# Antibody Fv design against the HicA toxin

The target was the HicA toxin of a gammaproteobacterial toxin-antitoxin system: MTKIIYTNVITAFKGAGTSMRCQEAKALLRKLDFELKDGRRGGHKVYTHPHIASFTSGSLNCDHGRNPEIKKPYIKKIIKVLEKYENELVKYLEKRNE

The starting Fv, with heavy (HC) and light (LC) chains each numbered sequentially, was: VH: QVQLQESGPGLVKPSETLSLTCTVSGFSSSDYFDHWVRQAPGKGLEWLGVIDDSGKADYNTPFTSRLTISVDTSKNQFSLKLSSVTAADTAVYYCARDISLALDHWGQGTLVTVSS VL: EIVLTQSPDFQSVTPKEKVTITCRASQSVVNLLHWYQQKPDQSPKLLIKHATGLVSGIPSRFSGSGSGTDFTLTINSLEAEDAATYYCQQTYSVRSTFGQGTKLEIK

Predicted complex (target, then binder):
Amino acid sequence: MTKIIYTNVITAFKGAGTSMRCQEAKALLRKLDFELKDGRRGGHKVYTHPHIASFTSGSLNCDHGRNPEIKKPYIKKIIKVLEKYENELVKYLEKRNE
Amino acid sequence: QVQLQESGPGLVKPSETLSLTCTVSGFSSSDYFDHWVRQAPGKGLEWLGVIDDSGKADYNTPFTSRLTISVDTSKNQFSLKLSSVTAADTAVYYCARDISLALDHWGQGTLVTVSS
Amino acid sequence: EIVLTQSPDFQSVTPKEKVTITCRASQSVVNLLHWYQQKPDQSPKLLIKHATGLVSGIPSRFSGSGSGTDFTLTINSLEAEDAATYYCQQTYSVRSTFGQGTKLEIK
Repeated sequence: MTKIIYTNVITAFKGAGTSMRCQEAKALLRKLDFELKDGRRGGHKVYTHPHIASFTSGSLNCDHGRNPEIKKPYIKKIIKVLEKYENELVKYLEKRNE
Repeated sequence: QVQLQESGPGLVKPSETLSLTCTVSGFSSSDYFDHWVRQAPGKGLEWLGVIDDSGKADYNTPFTSRLTISVDTSKNQFSLKLSSVTAADTAVYYCARDISLALDHWGQGTLVTVSS
Repeated sequence: EIVLTQSPDFQSVTPKEKVTITCRASQSVVNLLHWYQQKPDQSPKLLIKHATGLVSGIPSRFSGSGSGTDFTLTINSLEAEDAATYYCQQTYSVRSTFGQGTKLEIK
């Protein structure tokens, strides 16, 4: 059921209001095997995908505090990445589960 | 509007296979996933499994050895087979269609009784 | 397996009062948590999807809140027809689960 995994992730991002907890955004991206790395500034994160050659990277920023969040502009950027690479992600997930 | 209807025998003997079909009708313009859910008398909802339009399925863990869900897209049907049934499998069985990662459309349910 | 625990199991309520029902997940389901209403001898009916999204045709007295592990269904002014059993469901995992249900009775 690899298509449903992709659909779960993009639906969760689309259903977010003005923000989402950073740990939840990370968990969603990791369900698709994105890798997240800390950037040079605190809060800055870079996400890559080791198996989608056409995708280089994306970025997001977690605000500071006890429960860091990412804001709507970053959520929209993630959604655009997921939509752009939908076919590649679904094909990758199918091979992963074989 | 999407409509679902369960069909199949209402009585099944212990150790035999419970077999149900869900017929889907009405207009749908979106991607979907089809599910089976059951409810034992006086009990809560129990999720059984899901299938996509390509026939790939996944099942609730206790049922992985006994449950098969299949699809026939040419007939707009999907089906459930549960083998080696016992009295504990007596329930109302629902088919449902998931359009938004929630079960948007439900059949009216069919009671299946497992009895000698 | 993601376990959903509802509270309370049962509640007797007076019409026009505010009712809250909680659902707690054993791990984060983000916002992939949905609420259903089931009246006696009927199929479940989707009320709220994605934690907070009111489904078209559902009265505005119903609302959902929460994310992660703690979720709430609220009926702001209970009507007699709201006597039913309410279930939460997560679809964060491919293998979905339901809460055990909360039965509301009128007075």

All structures and binding effects here were predicted rather than measured, and may be mistaken.

## Around the target's N-terminus

Variant 1 combined HC D52→R, HC D58→L and LC V94→L. Both aspartates had rested against target M1, and the valine against target M1, I4 and I5. Together the changes were predicted to impair binding severely, so the starting design remained the incumbent. The variant could not be placed reliably on the target. Crowding near the N-terminus or the charge reversal may have contributed, but no single change could be blamed.

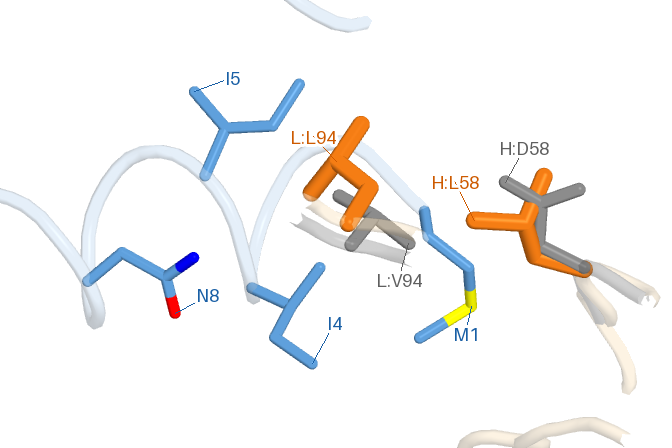
LC V94→L and HC D58→L are overlaid on the earlier design's pose, with old side chains in gray, new ones in orange and target M1, I4, I5 and N8 in blue. Each close-up shows one of several predicted models, with close polar atoms joined by dashes; the text counts only contacts that most of the models share.

## Heavy-chain loops on the first target helix

Variant 2 made HC S100→D and HC L101→H in CDR-H3. The serine had only grazed target T11, while the leucine had lain across target T7, N8 and T11. This variant was expected to be a stronger binder and became the incumbent. HC H101 covered the same residues and hydrogen-bonded to their side chains and to the target T7 backbone, while HC D100 stayed peripheral. Histidine plausibly suited this polar patch better than leucine, although the two changes were not separated.

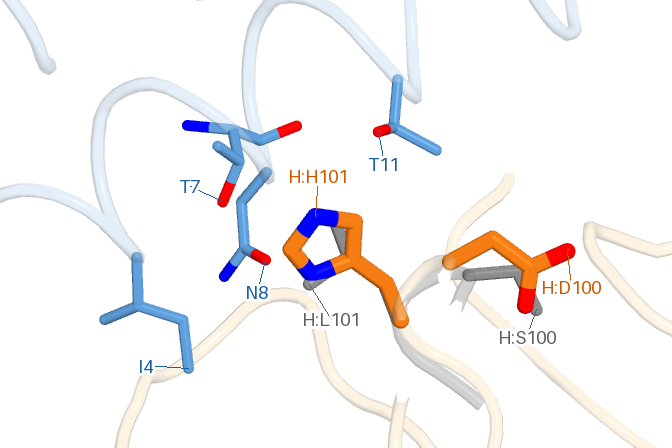
HC L101→H and HC S100→D are shown with target I4, T7, N8 and T11.

In variant 3, HC F33→I replaced a CDR-H1 ring that had sat against target M1 and I4. The change was predicted to impair binding and was dropped. Isoleucine reached only target I4, and HC H101 lost its hydrogen bonds to target T7 and N8. The ring may therefore have both covered the target and helped position CDR-H3.

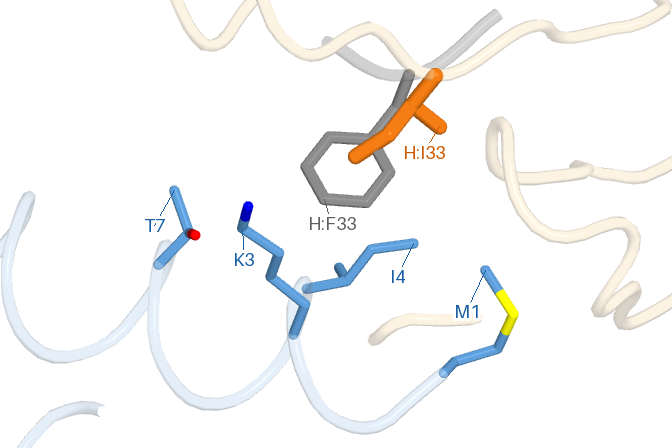
HC F33→I is shown with target M1, K3, I4 and T7.

## The light chain near target N8 and K31

Variant 4 carried LC Y92→E in CDR-L3, where tyrosine had leaned on target K31 and hydrogen-bonded to it through the binder's backbone. A much weaker binder was expected, and the incumbent stood. No dependable pose emerged. Although glutamate could in principle pair with lysine, the result suggested that the ring's broad surface mattered more.

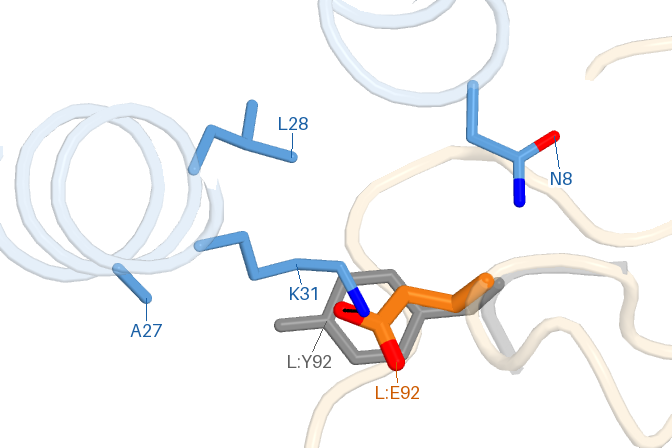
LC Y92→E is shown with target N8, A27, L28 and K31.

Variant 5 paired LC Y92→D, at that same contact with target K31, with HC D58→A, at a residue that had just brushed target M1. The pair was predicted to impair binding greatly and was discarded. LC D92 formed a salt bridge with target K31 and a backbone hydrogen bond to target N8, and HC A58 settled against target M1. As with glutamate, a complementary charge seemed a poor substitute for the ring, though the HC change may have shared the cost.

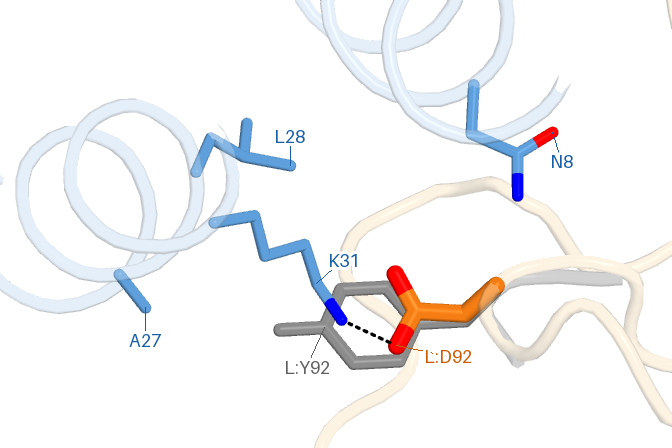
LC Y92→D appears beside target N8, A27, L28 and K31.

Variant 6 introduced LC L32→M at a CDR-L1 leucine that had touched target N8 and A12. It was expected to be a weaker binder, so leucine stayed. Methionine met target T11 and A12 instead, and HC V50 gained contact with target I4. The longer, more flexible side chain may have fitted less snugly beside target N8.

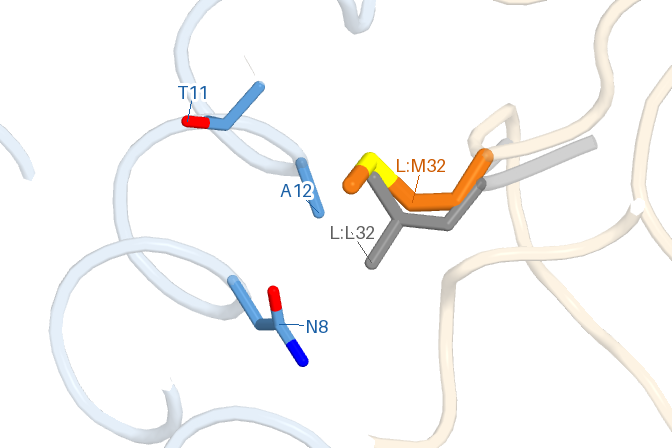
LC L32→M is shown with target N8, T11 and A12.

## The heavy chain from target M1 to T11

Variant 7 combined HC A57→V and HC H101→V. The alanine had scarcely reached target M1, whereas the histidine had hydrogen-bonded to target T7, N8 and T11. These changes were predicted to impair binding and were not kept. HC V101 touched target N8 and T11 without those bonds, and HC F33 gained contact with target K3. This fitted the idea that a branched hydrophobic side chain was ill suited to the polar patch, but the effect of HC V57 was not isolated.

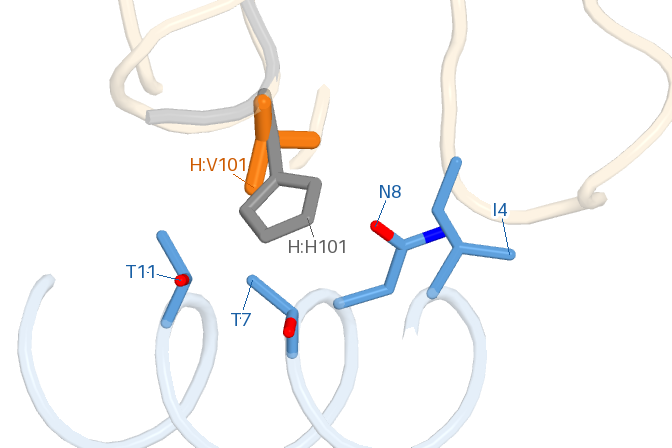
HC H101→V is shown with target I4, T7, N8 and T11.

Variant 8, HC F33→Y, added a hydroxyl to the ring lying against target M1 and I4. The change was predicted to improve binding and entered the incumbent. Tyrosine kept those contacts and hydrogen-bonded to target T7. Elsewhere, HC H101 lost its hydrogen bond to the target N8 side chain, and LC V94 lost contact with target M1. Gaining a polar partner while retaining the ring apparently outweighed these losses.

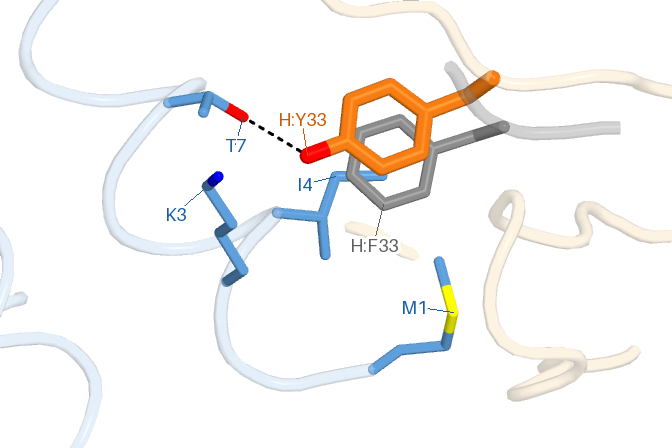
HC F33→Y appears beside target M1, K3, I4 and T7.

Variant 9 made HC K56→N and HC D58→G in CDR-H2, where both residues had only skimmed target M1. It was expected to be a far weaker binder and was set aside. HC N56 made fuller contact with target M1, while HC G58 remained marginal. These contacts did not explain the result.

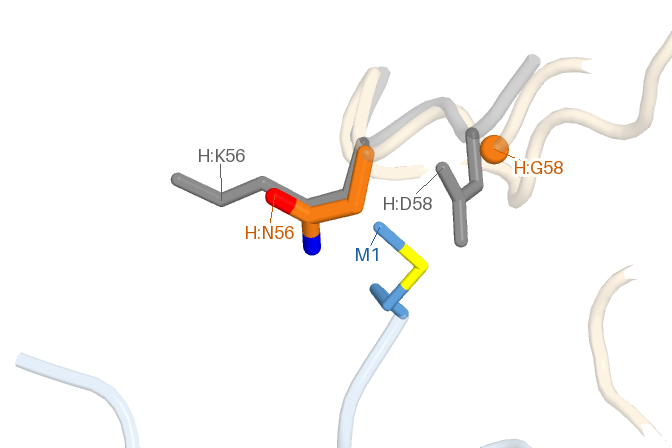
HC K56→N and HC D58→G are shown with target M1.

Variant 10 brought together HC Y33→F, HC D100→K and LC V30→I. The tyrosine had touched target M1 and I4 and bonded to T7, the aspartate had grazed target T11, and the valine had rested on target E24 and L28. The set was predicted to impair binding sharply, leaving the incumbent in place. HC F33 contacted target M1, K3, I4 and T7 without the hydrogen bond, while HC K100 and LC I30 kept their predecessors' neighbors. HC H101 lost contact with target I4 and its bonds to the T7 side chain and N8 backbone. Removing the hydroxyl probably contributed, and the charge reversal or bulkier isoleucine may have added to the cost.

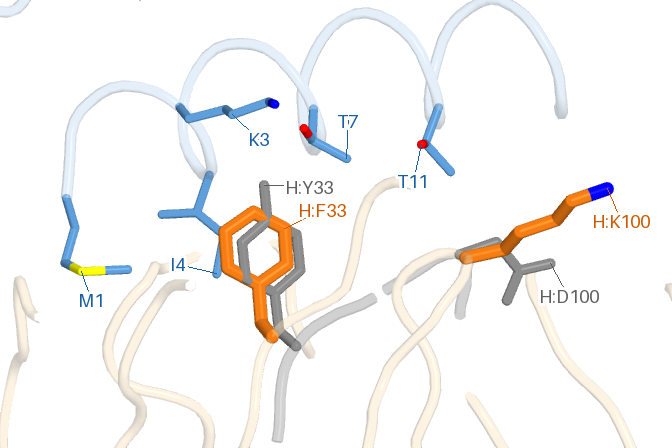
HC Y33→F and HC D100→K are shown with target M1, K3, I4, T7 and T11.

## The CDR-L1, CDR-H2 and CDR-L2 contacts

In variant 11, LC S28→E replaced a serine that lay just within reach of target E24. A weaker binder was expected, and serine was retained. The new glutamate sat close to target E24, making repulsion between the carboxylates the likely cause.

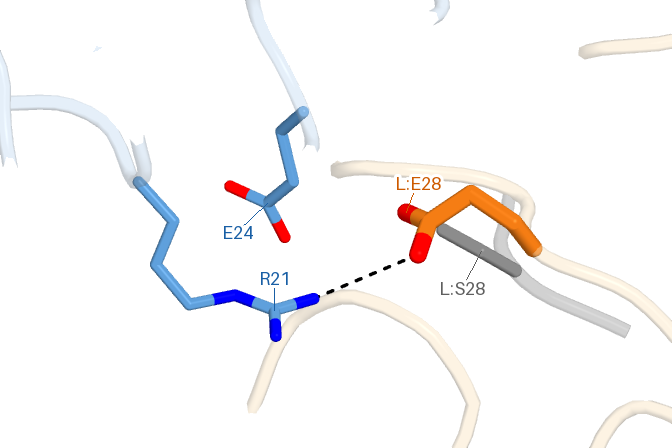
LC S28→E is shown with target R21 and E24.

Variant 12 combined HC K56→L, HC A57→Y and LC L32→S. The HC residues had made only glancing contact with target M1, while the LC leucine had fitted against target N8 and A12. The combination was predicted to impair binding heavily and was dropped. With no trustworthy pose, its contacts could not be read. Serine may have left a gap against the helix, or the large tyrosine may have disturbed CDR-H2.

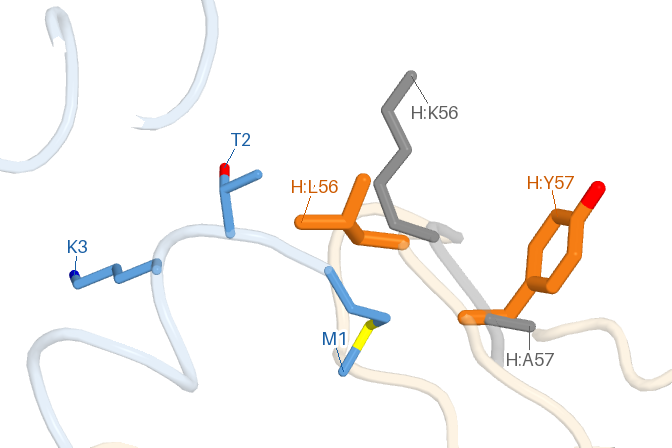
HC K56→L and HC A57→Y are overlaid on the earlier design's pose beside target M1, T2 and K3.

Variant 13 changed CDR-L2 alone, with LC H50→F at a histidine that had rested on target T11. It was expected to be a much weaker binder, so histidine stayed. The modelled complex was too uncertain to interpret. A larger, wholly nonpolar ring may have been a poor match beside the threonine.

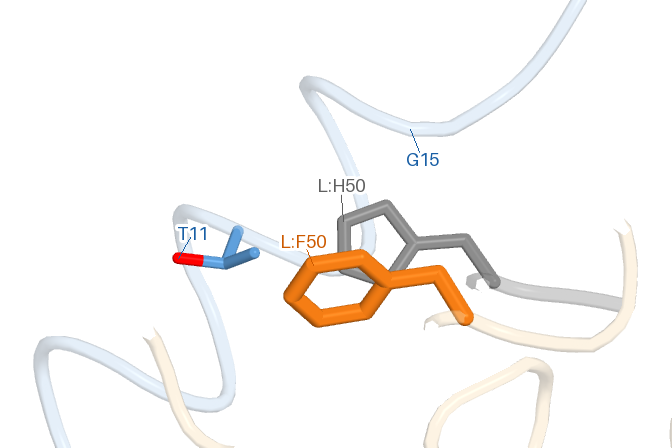
LC H50→F is shown with target T11 and G15.

## Along the first target helix and its flanking loops

Variant 14 comprised HC K56→N, HC D98→S and HC H101→G. The lysine had brushed target M1, and the aspartate had had no consistent target contact. The histidine had covered target I4, T7, N8 and T11, with hydrogen bonds to T7 and the N8 backbone. The changes were predicted to improve binding, and all three passed into the incumbent.

HC N56 now lay against target M1 and T2, while HC S98 only grazed target I4 and HC G101 hardly reached target N8. HC Y33 traded contact with target M1 for K3 and T7, and HC D52 also met target K3. Backbone hydrogen bonds from LC G68 to target E24 and from LC Y92 to target N8 disappeared. A less bulky CDR-H3 may have let the target settle against the other HC loops. No change could be credited alone, but the histidine's bonds were evidently dispensable in this setting.

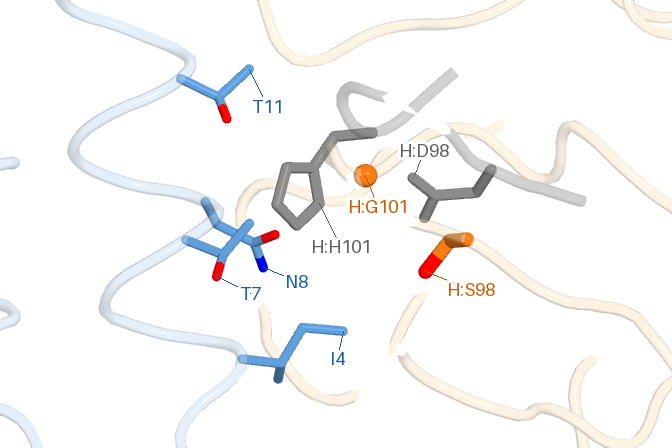
HC H101→G and HC D98→S are shown with target I4, T7, N8 and T11.

Variant 15 carried LC N31→Y, replacing an asparagine that had touched target A12 and hydrogen-bonded to the backbone of target A12 and G15. It was expected to be a weaker binder and was not adopted. Tyrosine spread over target A12, G15 and A16 and bonded to the backbone of A12 and A16. Despite that wider reach, the compact amide probably matched the end of the helix better.

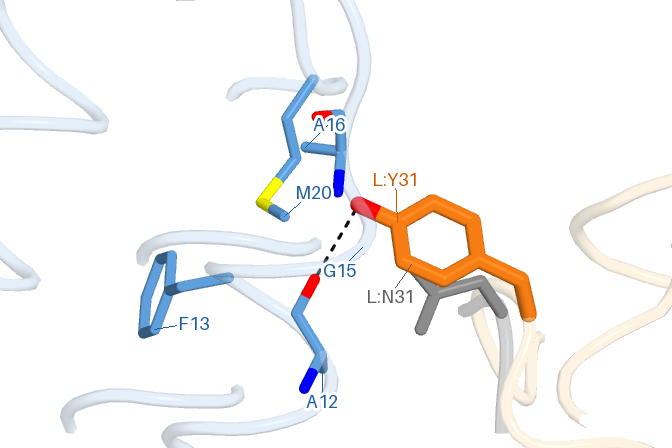
LC N31→Y is shown with target A12, F13, G15, A16 and M20.

Variant 16 made HC S30→T, HC N56→K and HC D58→G. The serine had lacked a stable target contact, the asparagine had met target M1 and T2, and the aspartate had sat near the like-charged target E98. Binding was predicted to be essentially unchanged, and the incumbent was kept. HC T30 found no lasting partner, HC K56 skimmed target M1 and E94, HC G58 skimmed target M1, and HC D52 no longer pressed against target K3. Relief of repulsion may have offset the lost contacts.

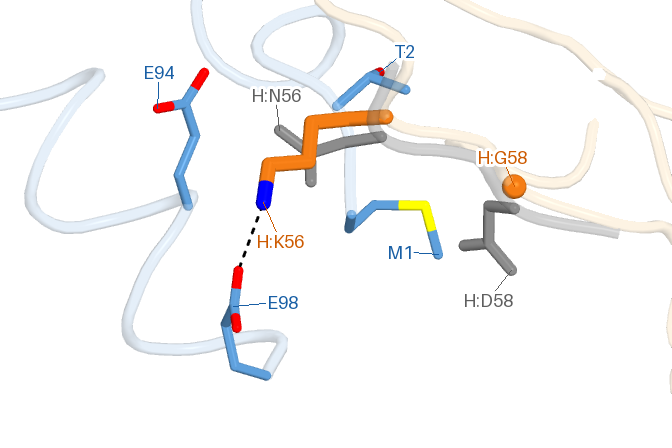
HC N56→K and HC D58→G are shown with target M1, T2, E94 and E98.

Variant 17 combined HC Y33→E, HC D100→L and LC Y92→E. HC Y33 had covered target K3, I4 and T7 and bonded to T7, while HC D100 had lightly touched target T7 and T11. LC Y92 had lain on target L28 and K31, with a backbone bond to K31. A far weaker binder was expected, and the incumbent stood. No reliable pose was obtained. Losing both rings was the likely cause, in line with the earlier single changes at those positions.

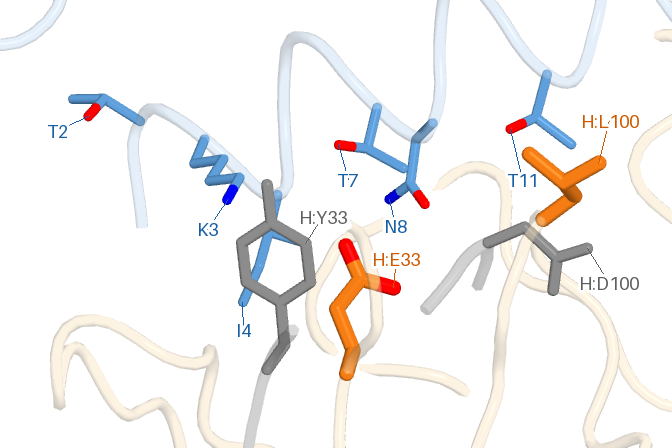
HC Y33→E and HC D100→L are shown with target T2, K3, I4, T7, N8 and T11.

## The whole interface

The best design was variant 14, which was expected to be a much stronger binder than the starting Fv. It carried HC F33→Y, K56→N, D98→S, S100→D and L101→G, with the LC unchanged.

Its sequence was: VH: QVQLQESGPGLVKPSETLSLTCTVSGFSSSDYYDHWVRQAPGKGLEWLGVIDDSGNADYNTPFTSRLTISVDTSKNQFSLKLSSVTAADTAVYYCARSIDGALDHWGQGTLVTVSS VL: EIVLTQSPDFQSVTPKEKVTITCRASQSVVNLLHWYQQKPDQSPKLLIKHATGLVSGIPSRFSGSGSGTDFTLTINSLEAEDAATYYCQQTYSVRSTFGQGTKLEIK

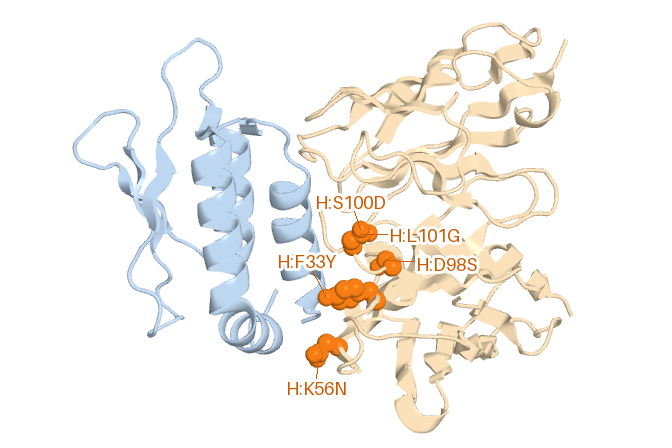
The whole final complex is shown with the target in pale blue, the binder in pale orange and the side chains that differ from the start as orange spheres.

The predictions favored aromatic residues at two sites: HC Y33 over target K3, I4 and T7, with its hydroxyl bonded to T7, and LC Y92 against target L28 and K31. Along the first helix, they preferred leucine at LC 32, histidine at LC 50 beside target T11, and asparagine at LC 31 for the backbone of target A12 and G15. The final model also placed HC D31 and D53 in salt bridges with target K3, LC V94 on target I4 and I5, and LC V30 on target E24 and L28, though none of these was tested alone.

At HC 101, variants with histidine were favored over those with leucine or valine, and glycine fared better still, always alongside other changes. HC 56 and 58 appeared to depend on context: asparagine and glycine there were strongly disfavored together, yet each was tolerated in another combination.

The predictions argued against trading either tyrosine for an acid, even where a salt bridge could form, and against placing a negative charge at LC 28 beside target E24. They also disfavored the larger or longer side chains tried at LC 31, 32 and 50.